# Mutations at a nanobody interface with ThiS

The target is the bacterial sulfur carrier protein ThiS.

Target sequence: MVVQAMKVTINGKEQEVSGIKSVRDLLDHLGLDCSKVAVEVNSCVIKRDEYDQTAISHGDVVEIVRFVGGG

Starting nanobody, numbered sequentially along the chain: QVQLQESGGGLVQAGGSLRLSCAASGQTDSIIFMGWFRQAPGKEREFVALILLIDDGTYYADSVQGRFTISRDNAETTVYLQMNSLKPEDTAVYYCAAARRVGSDILSMFQYWGQGTQVTVSS

Structure prediction before any mutation:
Amino acid sequence: MVVQAMKVTINGKEQEVSGIKSVRDLLDHLGLDCSKVAVEVNSCVIKRDEYDQTAISHGDVVEIVRFVGGG
Amino acid sequence: QVQLQESGGGLVQAGGSLRLSCAASGQTDSIIFMGWFRQAPGKEREFVALILLIDDGTYYADSVQGRFTISRDNAETTVYLQMNSLKPEDTAVYYCAAARRVGSDILSMFQYWGQGTQVTVSS
Repeated sequence: MVVQAMKVTINGKEQEVSGIKSVRDLLDHLGLDCSKVAVEVNSCVIKRDEYDQTAISHGDVVEIVRFVGGG
Repeated sequence: QVQLQESGGGLVQAGGSLRLSCAASGQTDSIIFMGWFRQAPGKEREFVALILLIDDGTYYADSVQGRFTISRDNAETTVYLQMNSLKPEDTAVYYCAAARRVGSDILSMFQYWGQGTQVTVSS
């Protein structure tokens, strides 16, 4: 299997990632707790129970906010 | 254009409870978040609680987890903050806020703000 690097814009920064298929995969890659974030993909807010089945594709624009009192 | 109106603030003894309300009016169809921030004198405005309107998912600051509950009216764009076991350090102006999209910074994400309601916890 050949895995190509894909480019995803995350919070305004273009990044190359590999091995990421879903929003859940992206959050795990970033070390983020799904219960403490909200995510938009291409200007669409994603329900938390849909993170596993929401694809991340080349060229996607992702916005992630963390809801924590201490960073 | 969205207008937010808070109510329910006041003076309460430590250990007591208050319930804040925030009614949104205007072009509310595209709001995805509503919630509460607070600002004590000499401190920066801080996140308190939020509700994501598409799935009713809730988010709390660590300092209020287990004591405060955010909820909403299913039929109206109105959110509530039930504040229990209040402490003097909860004293602040509480602001209702609304956002149309997710942003990378929690404060800049919110475009609409109420005028604030004072909560004072004595003792």

All structures and effects described here are computed predictions of the binding interface, not measurements.

## CDR2 and CDR3 near the target's charged residues

Round 1 tests G57V in the binder's CDR2. All told, the variant is predicted to bind the target more strongly than the starting design. Glycine only grazes target R48, whereas valine packs against it. The arginine's long aliphatic stem offers a plausible resting place for a small hydrophobic side chain. G57V is carried forward.

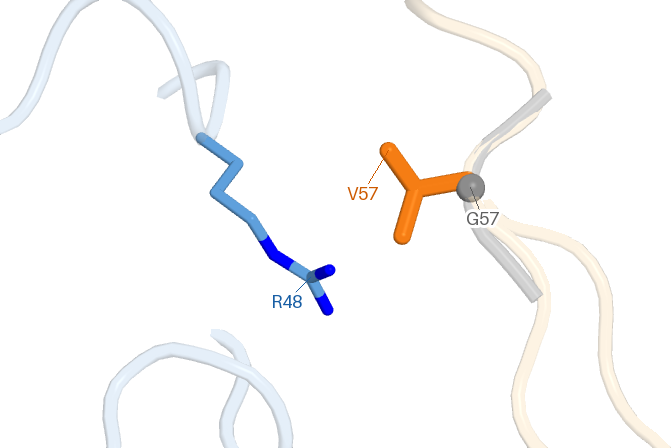
G57V beside target R48, with the old side chain in gray, the new one in orange and target residues in blue. Dashes in these pictures mark polar contacts in a single prediction; the discussion ignores those that don't recur across predictions.

In round 2, variant I54L, also in CDR2, shows a predicted loss in affinity against the best design so far. Isoleucine lies against target V45 and K47, but leucine reaches only K47. Binder D55 also loses its hydrogen bond to the R48 backbone, and V57 its packing on R48. Moving the side-chain branch away from the backbone may unsettle this stretch of the loop, and I54 stays.

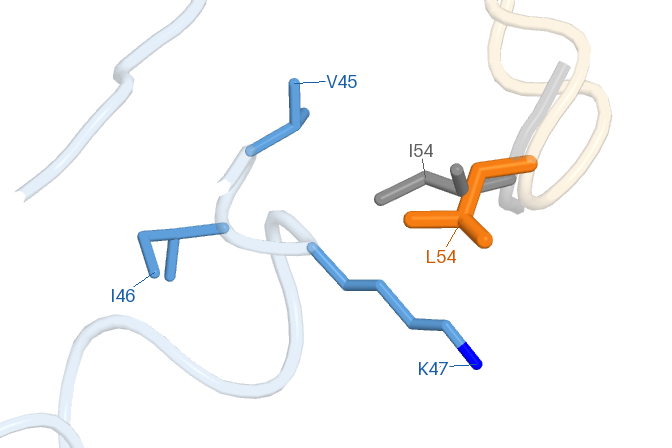
I54L with target V45, I46 and K47.

Round 3 brings G103R to CDR3, a predicted gain for binding. Glycine skims target I64 and V65, and arginine extends this faint contact to E40 and E63. A positive charge near these glutamates may be favorable, although no firm interaction appears at this stage. The mutation is kept.

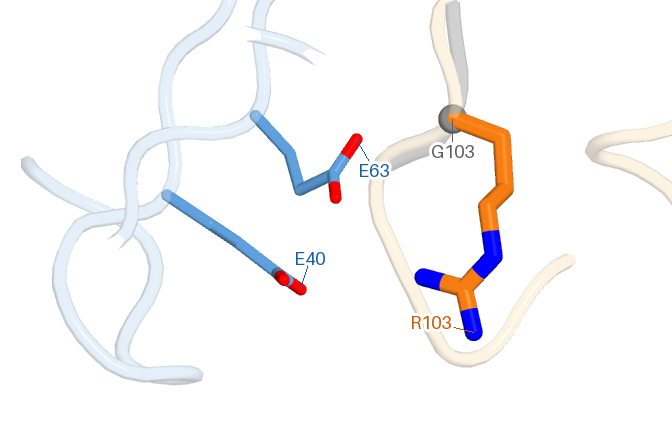
G103R with target E40 and E63.

Round 4 combines I54L+D55R+I106H, and the variant is predicted to bind far more weakly. No reliable pose emerges, so its contacts are unknown. In the best design so far, I54 and D55 rest on target K47, and I106 in CDR3 rests on F67. Arginine could be repelled by K47 and R48, and histidine is a more polar partner for F67, but the loss cannot be assigned to one mutation. None is kept.

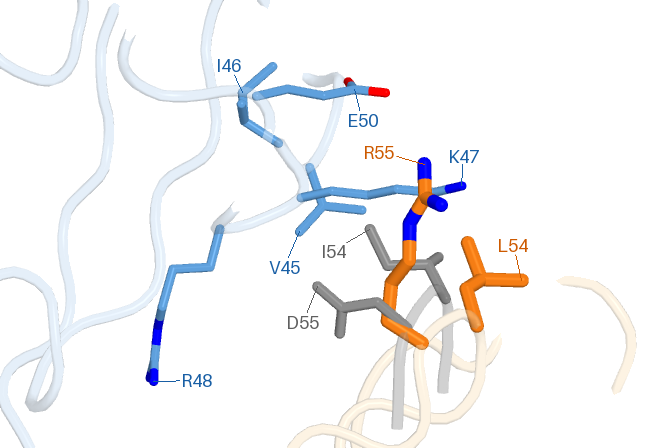
D55R and I54L, laid onto the earlier design's pose, with target V45, K47, R48 and E50.

## CDR2 beside target V37 and R48

Variant V57P, in round 5, shows a large loss in computed affinity. Proline retains only a trace of valine's packing on target R48, and binder Y59 stops packing on V37. Proline restricts the backbone and lacks an amide hydrogen, so it may distort the segment that presents Y59. Valine remains.

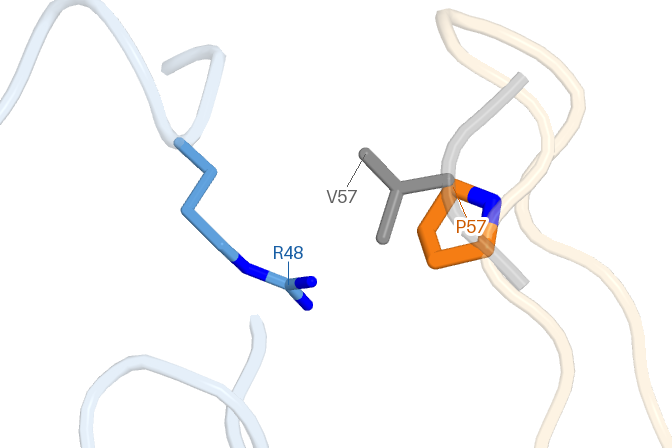
V57P beside target R48.

In round 6, Y59R amounts to a large predicted loss for binding. This CDR2 tyrosine packs on target V37 and F67 and forms hydrogen bonds with the V37 backbone and R48. Arginine lies against K36 and F67 but makes neither bond. It probably lacks the rigid shape that places the hydroxyl, and it adds positive charge near K36 and R48. Y59 is retained.

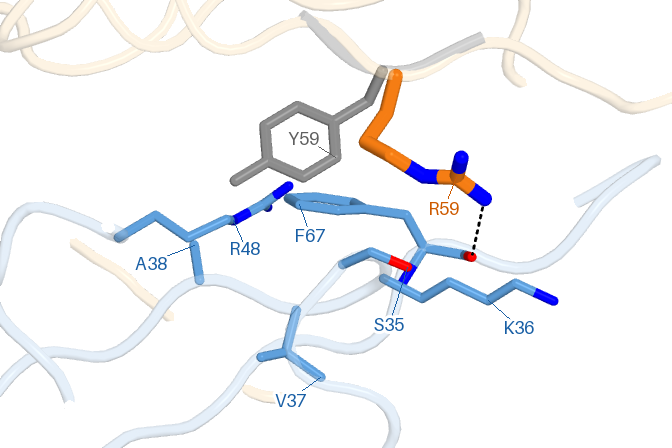
Y59R with target K36, V37, R48 and F67.

The F33L+D55G+Y59L variant of round 7 is expected to bind far more weakly. It has no dependable modelled pose. The mutations remove the CDR1 ring that covers target A38 and F67, the aspartate at K47 and R48, and the hydrogen-bonding tyrosine. Round 6 makes the loss of Y59 a likely contributor, though the others may matter too. The set is discarded.

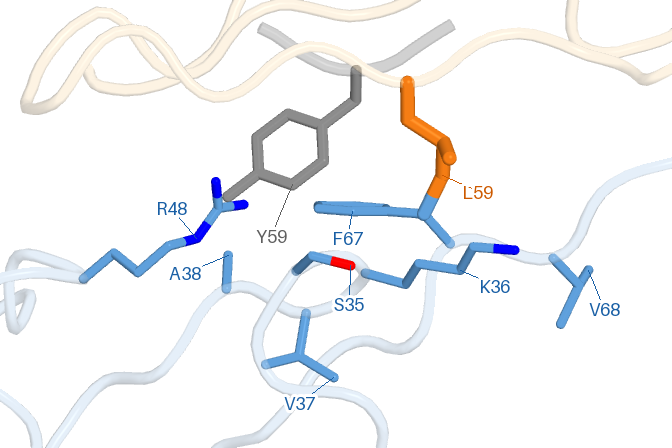
Y59L with target K36, V37, R48 and F67.

## The surface around target V45, V65 and F67

Round 8 tests I32R+L52A+V102N, with a steep drop in predicted affinity. The variant cannot be placed on the target with confidence. Beforehand, I32 in CDR1 and L52 in CDR2 both touch target V45. V102 in CDR3 nestles among A38, E40, E63, I64 and V65, with a backbone hydrogen bond to E40. A polar asparagine could be costly in so enclosed a site, but this round does not separate the mutations, and all are dropped.

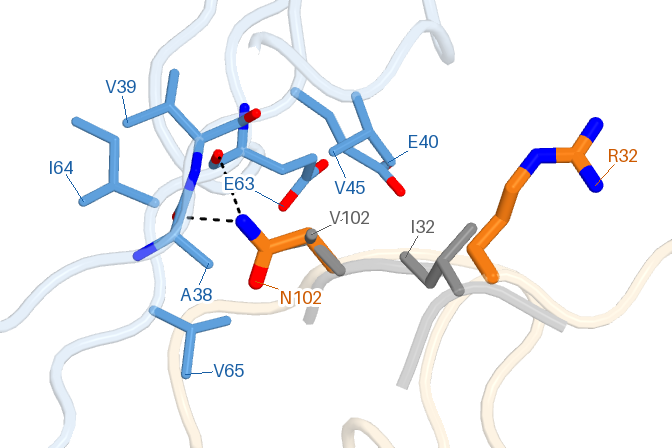
V102N and I32R with target A38, E40, V45, E63, I64 and V65.

In round 9, the CDR2 mutation L50V comes out as a predicted gain for binding. Both leucine and valine pack on target F67, and binder Y59 now also packs on K36. The shorter side chain may let the surfaces settle together while preserving a hydrophobic partner for the ring. L50V joins the best design so far.

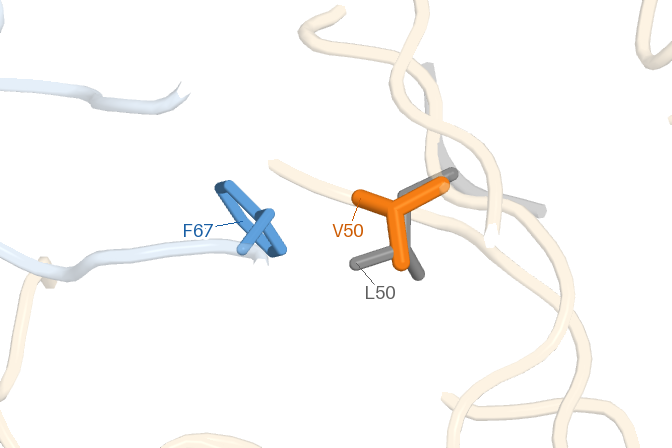
L50V beside target F67.

Round 10 tries I106L, and the variant is predicted to bind about as well as the best design so far. Isoleucine contacts target F67, while leucine contacts both V65 and F67. Either aliphatic shape seems to suit this patch, and the added contact brings no clear benefit. I106 stays.

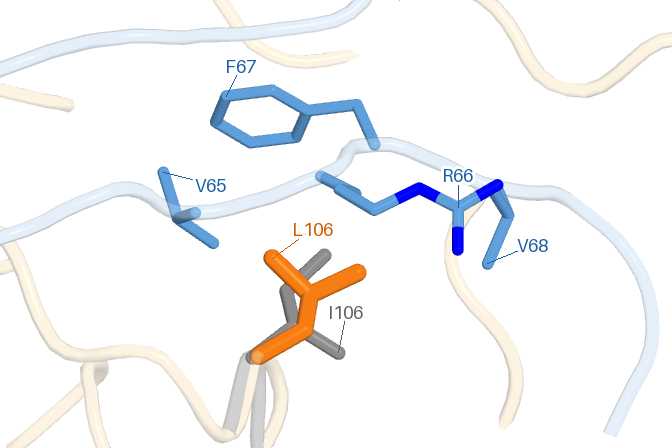
I106L with target V65, R66, F67 and V68.

Variant I32R+I54V+I106L, in round 11, shows essentially no change in computed affinity. R32 keeps the contact with target V45, presumably through its aliphatic stem. V54 holds K47 but not V45, and L106 again spans V65 and F67. Binder F47, in the framework, gains V68, while M109 in CDR3 leaves F67. These shifts may offset one another, and the set is not adopted.

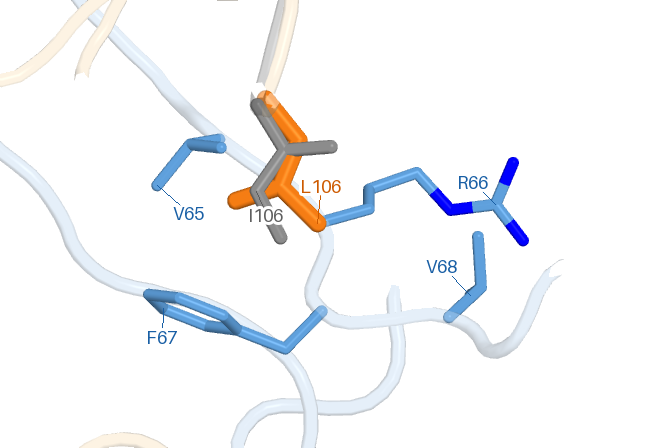
I106L, from the combined variant, with target V65, R66, F67 and V68.

In round 12, S104A in CDR3 is predicted to be neutral for binding. Alanine sits against target N11 as serine does, and binder F47 picks up V68. The serine hydroxyl therefore appears dispensable, but removing it offers no advantage, and S104 remains.

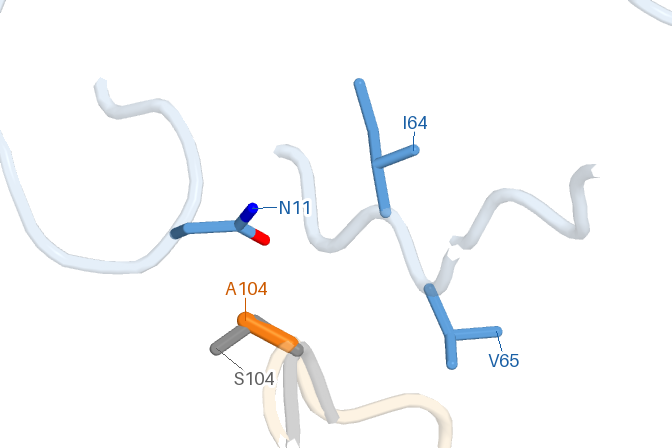
S104A with target N11, I64 and V65.

Round 13 tests L52A alone, and the variant is expected to bind no differently. Alanine gives up leucine's contact with target V45, which binder F33 now touches. Y59 regains a hydrogen bond to R48 and I106 reaches V65, while M109 loses F67. Neighboring residues seem to compensate for the missing leucine. The mutation is not carried forward from this round.

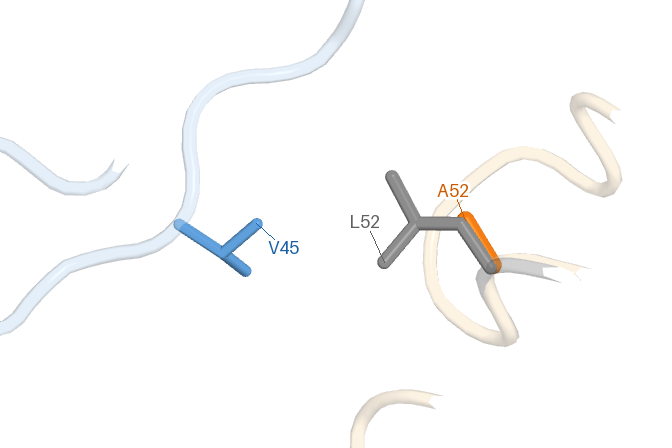
L52A beside target V45.

## Loops facing target K47, R48 and E40

Round 14 introduces I54Y+V57W+R103F, with a large predicted loss in affinity. Y54 still covers target V45 and K47, W57 reaches F67 as well as R48, and F103 only brushes E63 and V65. However, binder D55 loses both its K47 packing and its bond to the R48 backbone, and Y59 loses its bond to the V37 backbone. The bulky rings may displace CDR2, and removing the charge near E40 could add to the cost. None is kept.

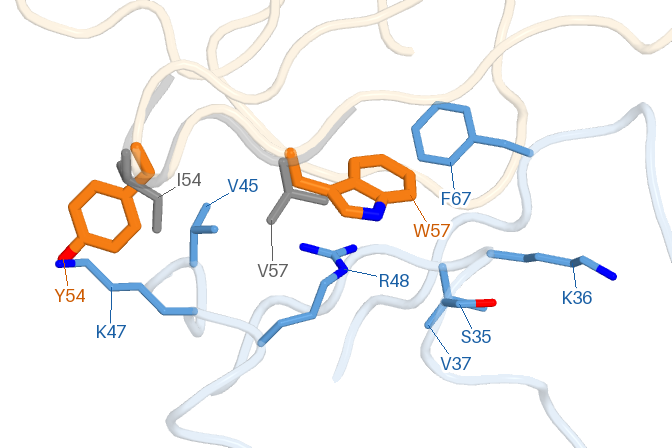
V57W and I54Y with target V37, V45, K47, R48 and F67.

In round 15, I54V makes no appreciable difference to predicted binding. Valine contacts target V45 and K47 like isoleucine, although binder I32 slips off V45. Together with the result for leucine, this suggests that branching at the β-carbon matters more here than side-chain size. I54 is retained.

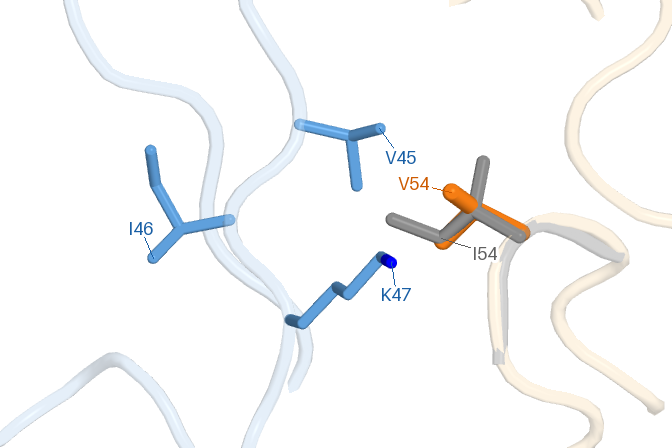
I54V with target V45, I46 and K47.

## The CDR3 periphery and the V45 edge

The R100T variant of round 16 is predicted to bind much as before. Both arginine and threonine make only glancing contact with target E40, so this CDR3 charge appears to contribute little. R100 stays.

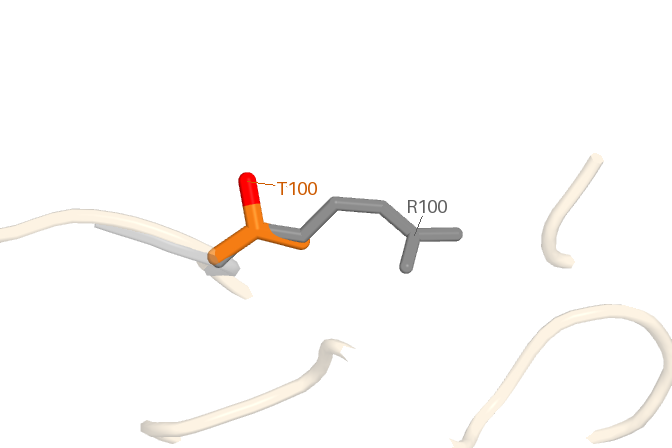
R100T, with no target residue close enough to be drawn.

Variant S108A, in round 17, leaves computed affinity about the same. Neither residue at this CDR3 position holds a lasting contact with the target, which probably explains the indifference. Serine remains.

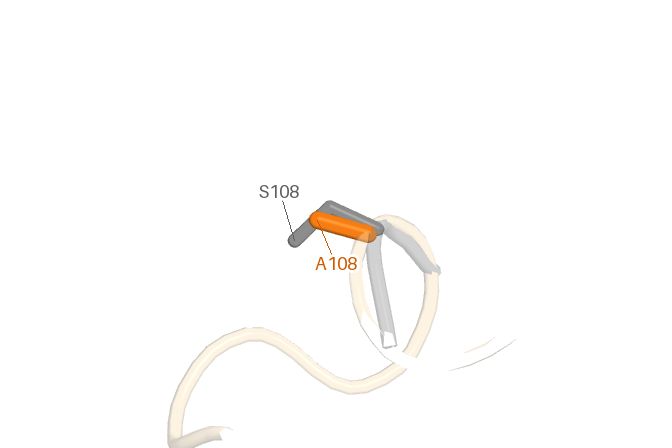
S108A, with no target residue near enough to show.

In round 18, Q111K is likewise predicted to be neutral for binding. Neither glutamine nor lysine engages the target consistently from this part of CDR3, and the added charge has no evident partner. The best design so far is unchanged.

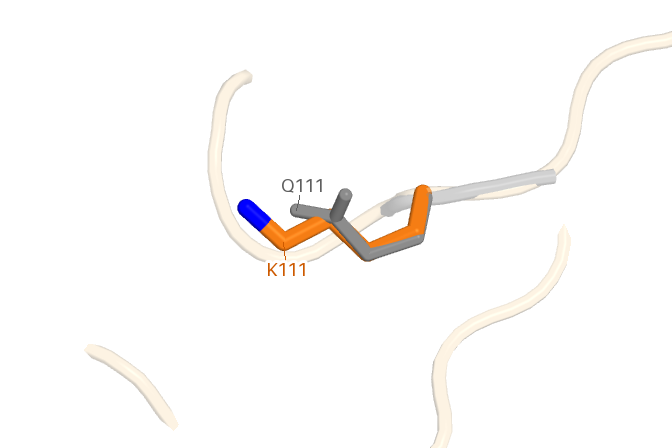
Q111K, with no target residue within drawing range.

Round 19 combines I32R+L52A+Q111K, and the variant is predicted to bind more strongly. R32 packs on target V45 as isoleucine did, while A52 and K111 make no stable contact. Binder F33 shifts from F67 to V45, I54 leaves V45, and M109 leaves F67. These contacts do not readily explain the gain. L52A and Q111K are each neutral alone and I32R is never tested alone, so the credit belongs to the set, which is kept. Its tolerance of I32R+L52A also points to V102N as the likely liability in round 8, although the backgrounds differ.

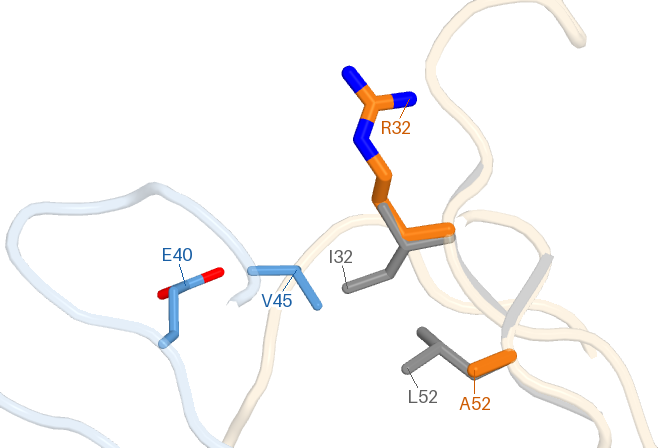
I32R and L52A with target E40 and V45.

## The complete interface

The best design overall carries I32R+L50V+L52A+G57V+G103R+Q111K. It has a confidently modelled interface and is predicted to bind far more strongly than the starting nanobody.

Final sequence: QVQLQESGGGLVQAGGSLRLSCAASGQTDSIRFMGWFRQAPGKEREFVAVIALIDDVTYYADSVQGRFTISRDNAETTVYLQMNSLKPEDTAVYYCAAARRVRSDILSMFKYWGQGTQVTVSS

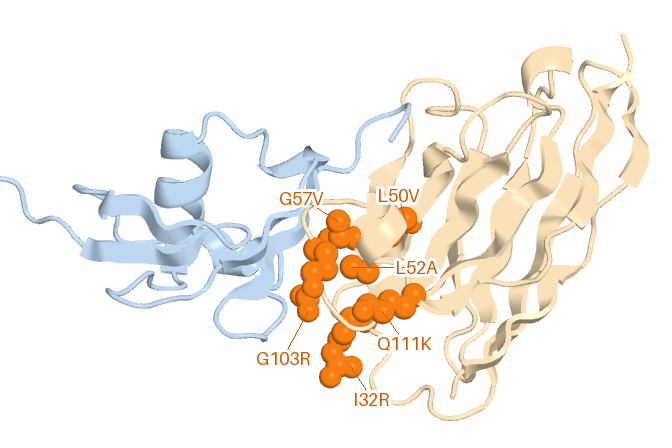
The final complex, with the target in pale blue, the binder in pale orange and side chains that differ from the start as orange spheres.

The predictions favor hydrophobic cover for target V65, F67 and V68, supplied by binder F47, V50, I106, M109 and F110. Valine is preferred to leucine at binder position 50, while 106 accepts either isoleucine or leucine. Target V45 is covered by binder F33 and R32, without needing a large residue at 52.

Along target K36, V37, K47 and R48, the models favor tyrosine at binder position 59 for its packing and hydrogen bonds, valine at 57, and isoleucine or valine at 54. Binder D55 bonds to the R48 backbone and D62 forms a salt bridge with K36, though neither is tested alone. At the acidic patch, the favored arrangement has binder V102 packed against E40 and E63 to V65, with its backbone bonded to E40. Arginine at 103 forms a salt bridge with E40 in the final model.

The predictions argue against leucine at binder position 54, proline at 57 and arginine at 59. Less certainly, since the evidence comes from combinations, they disfavor bulky aromatics at 54 and 57, replacement of D55 and a polar residue at 102. The single substitutions tried at 100, 104, 108 and 111 leave predicted binding essentially unchanged.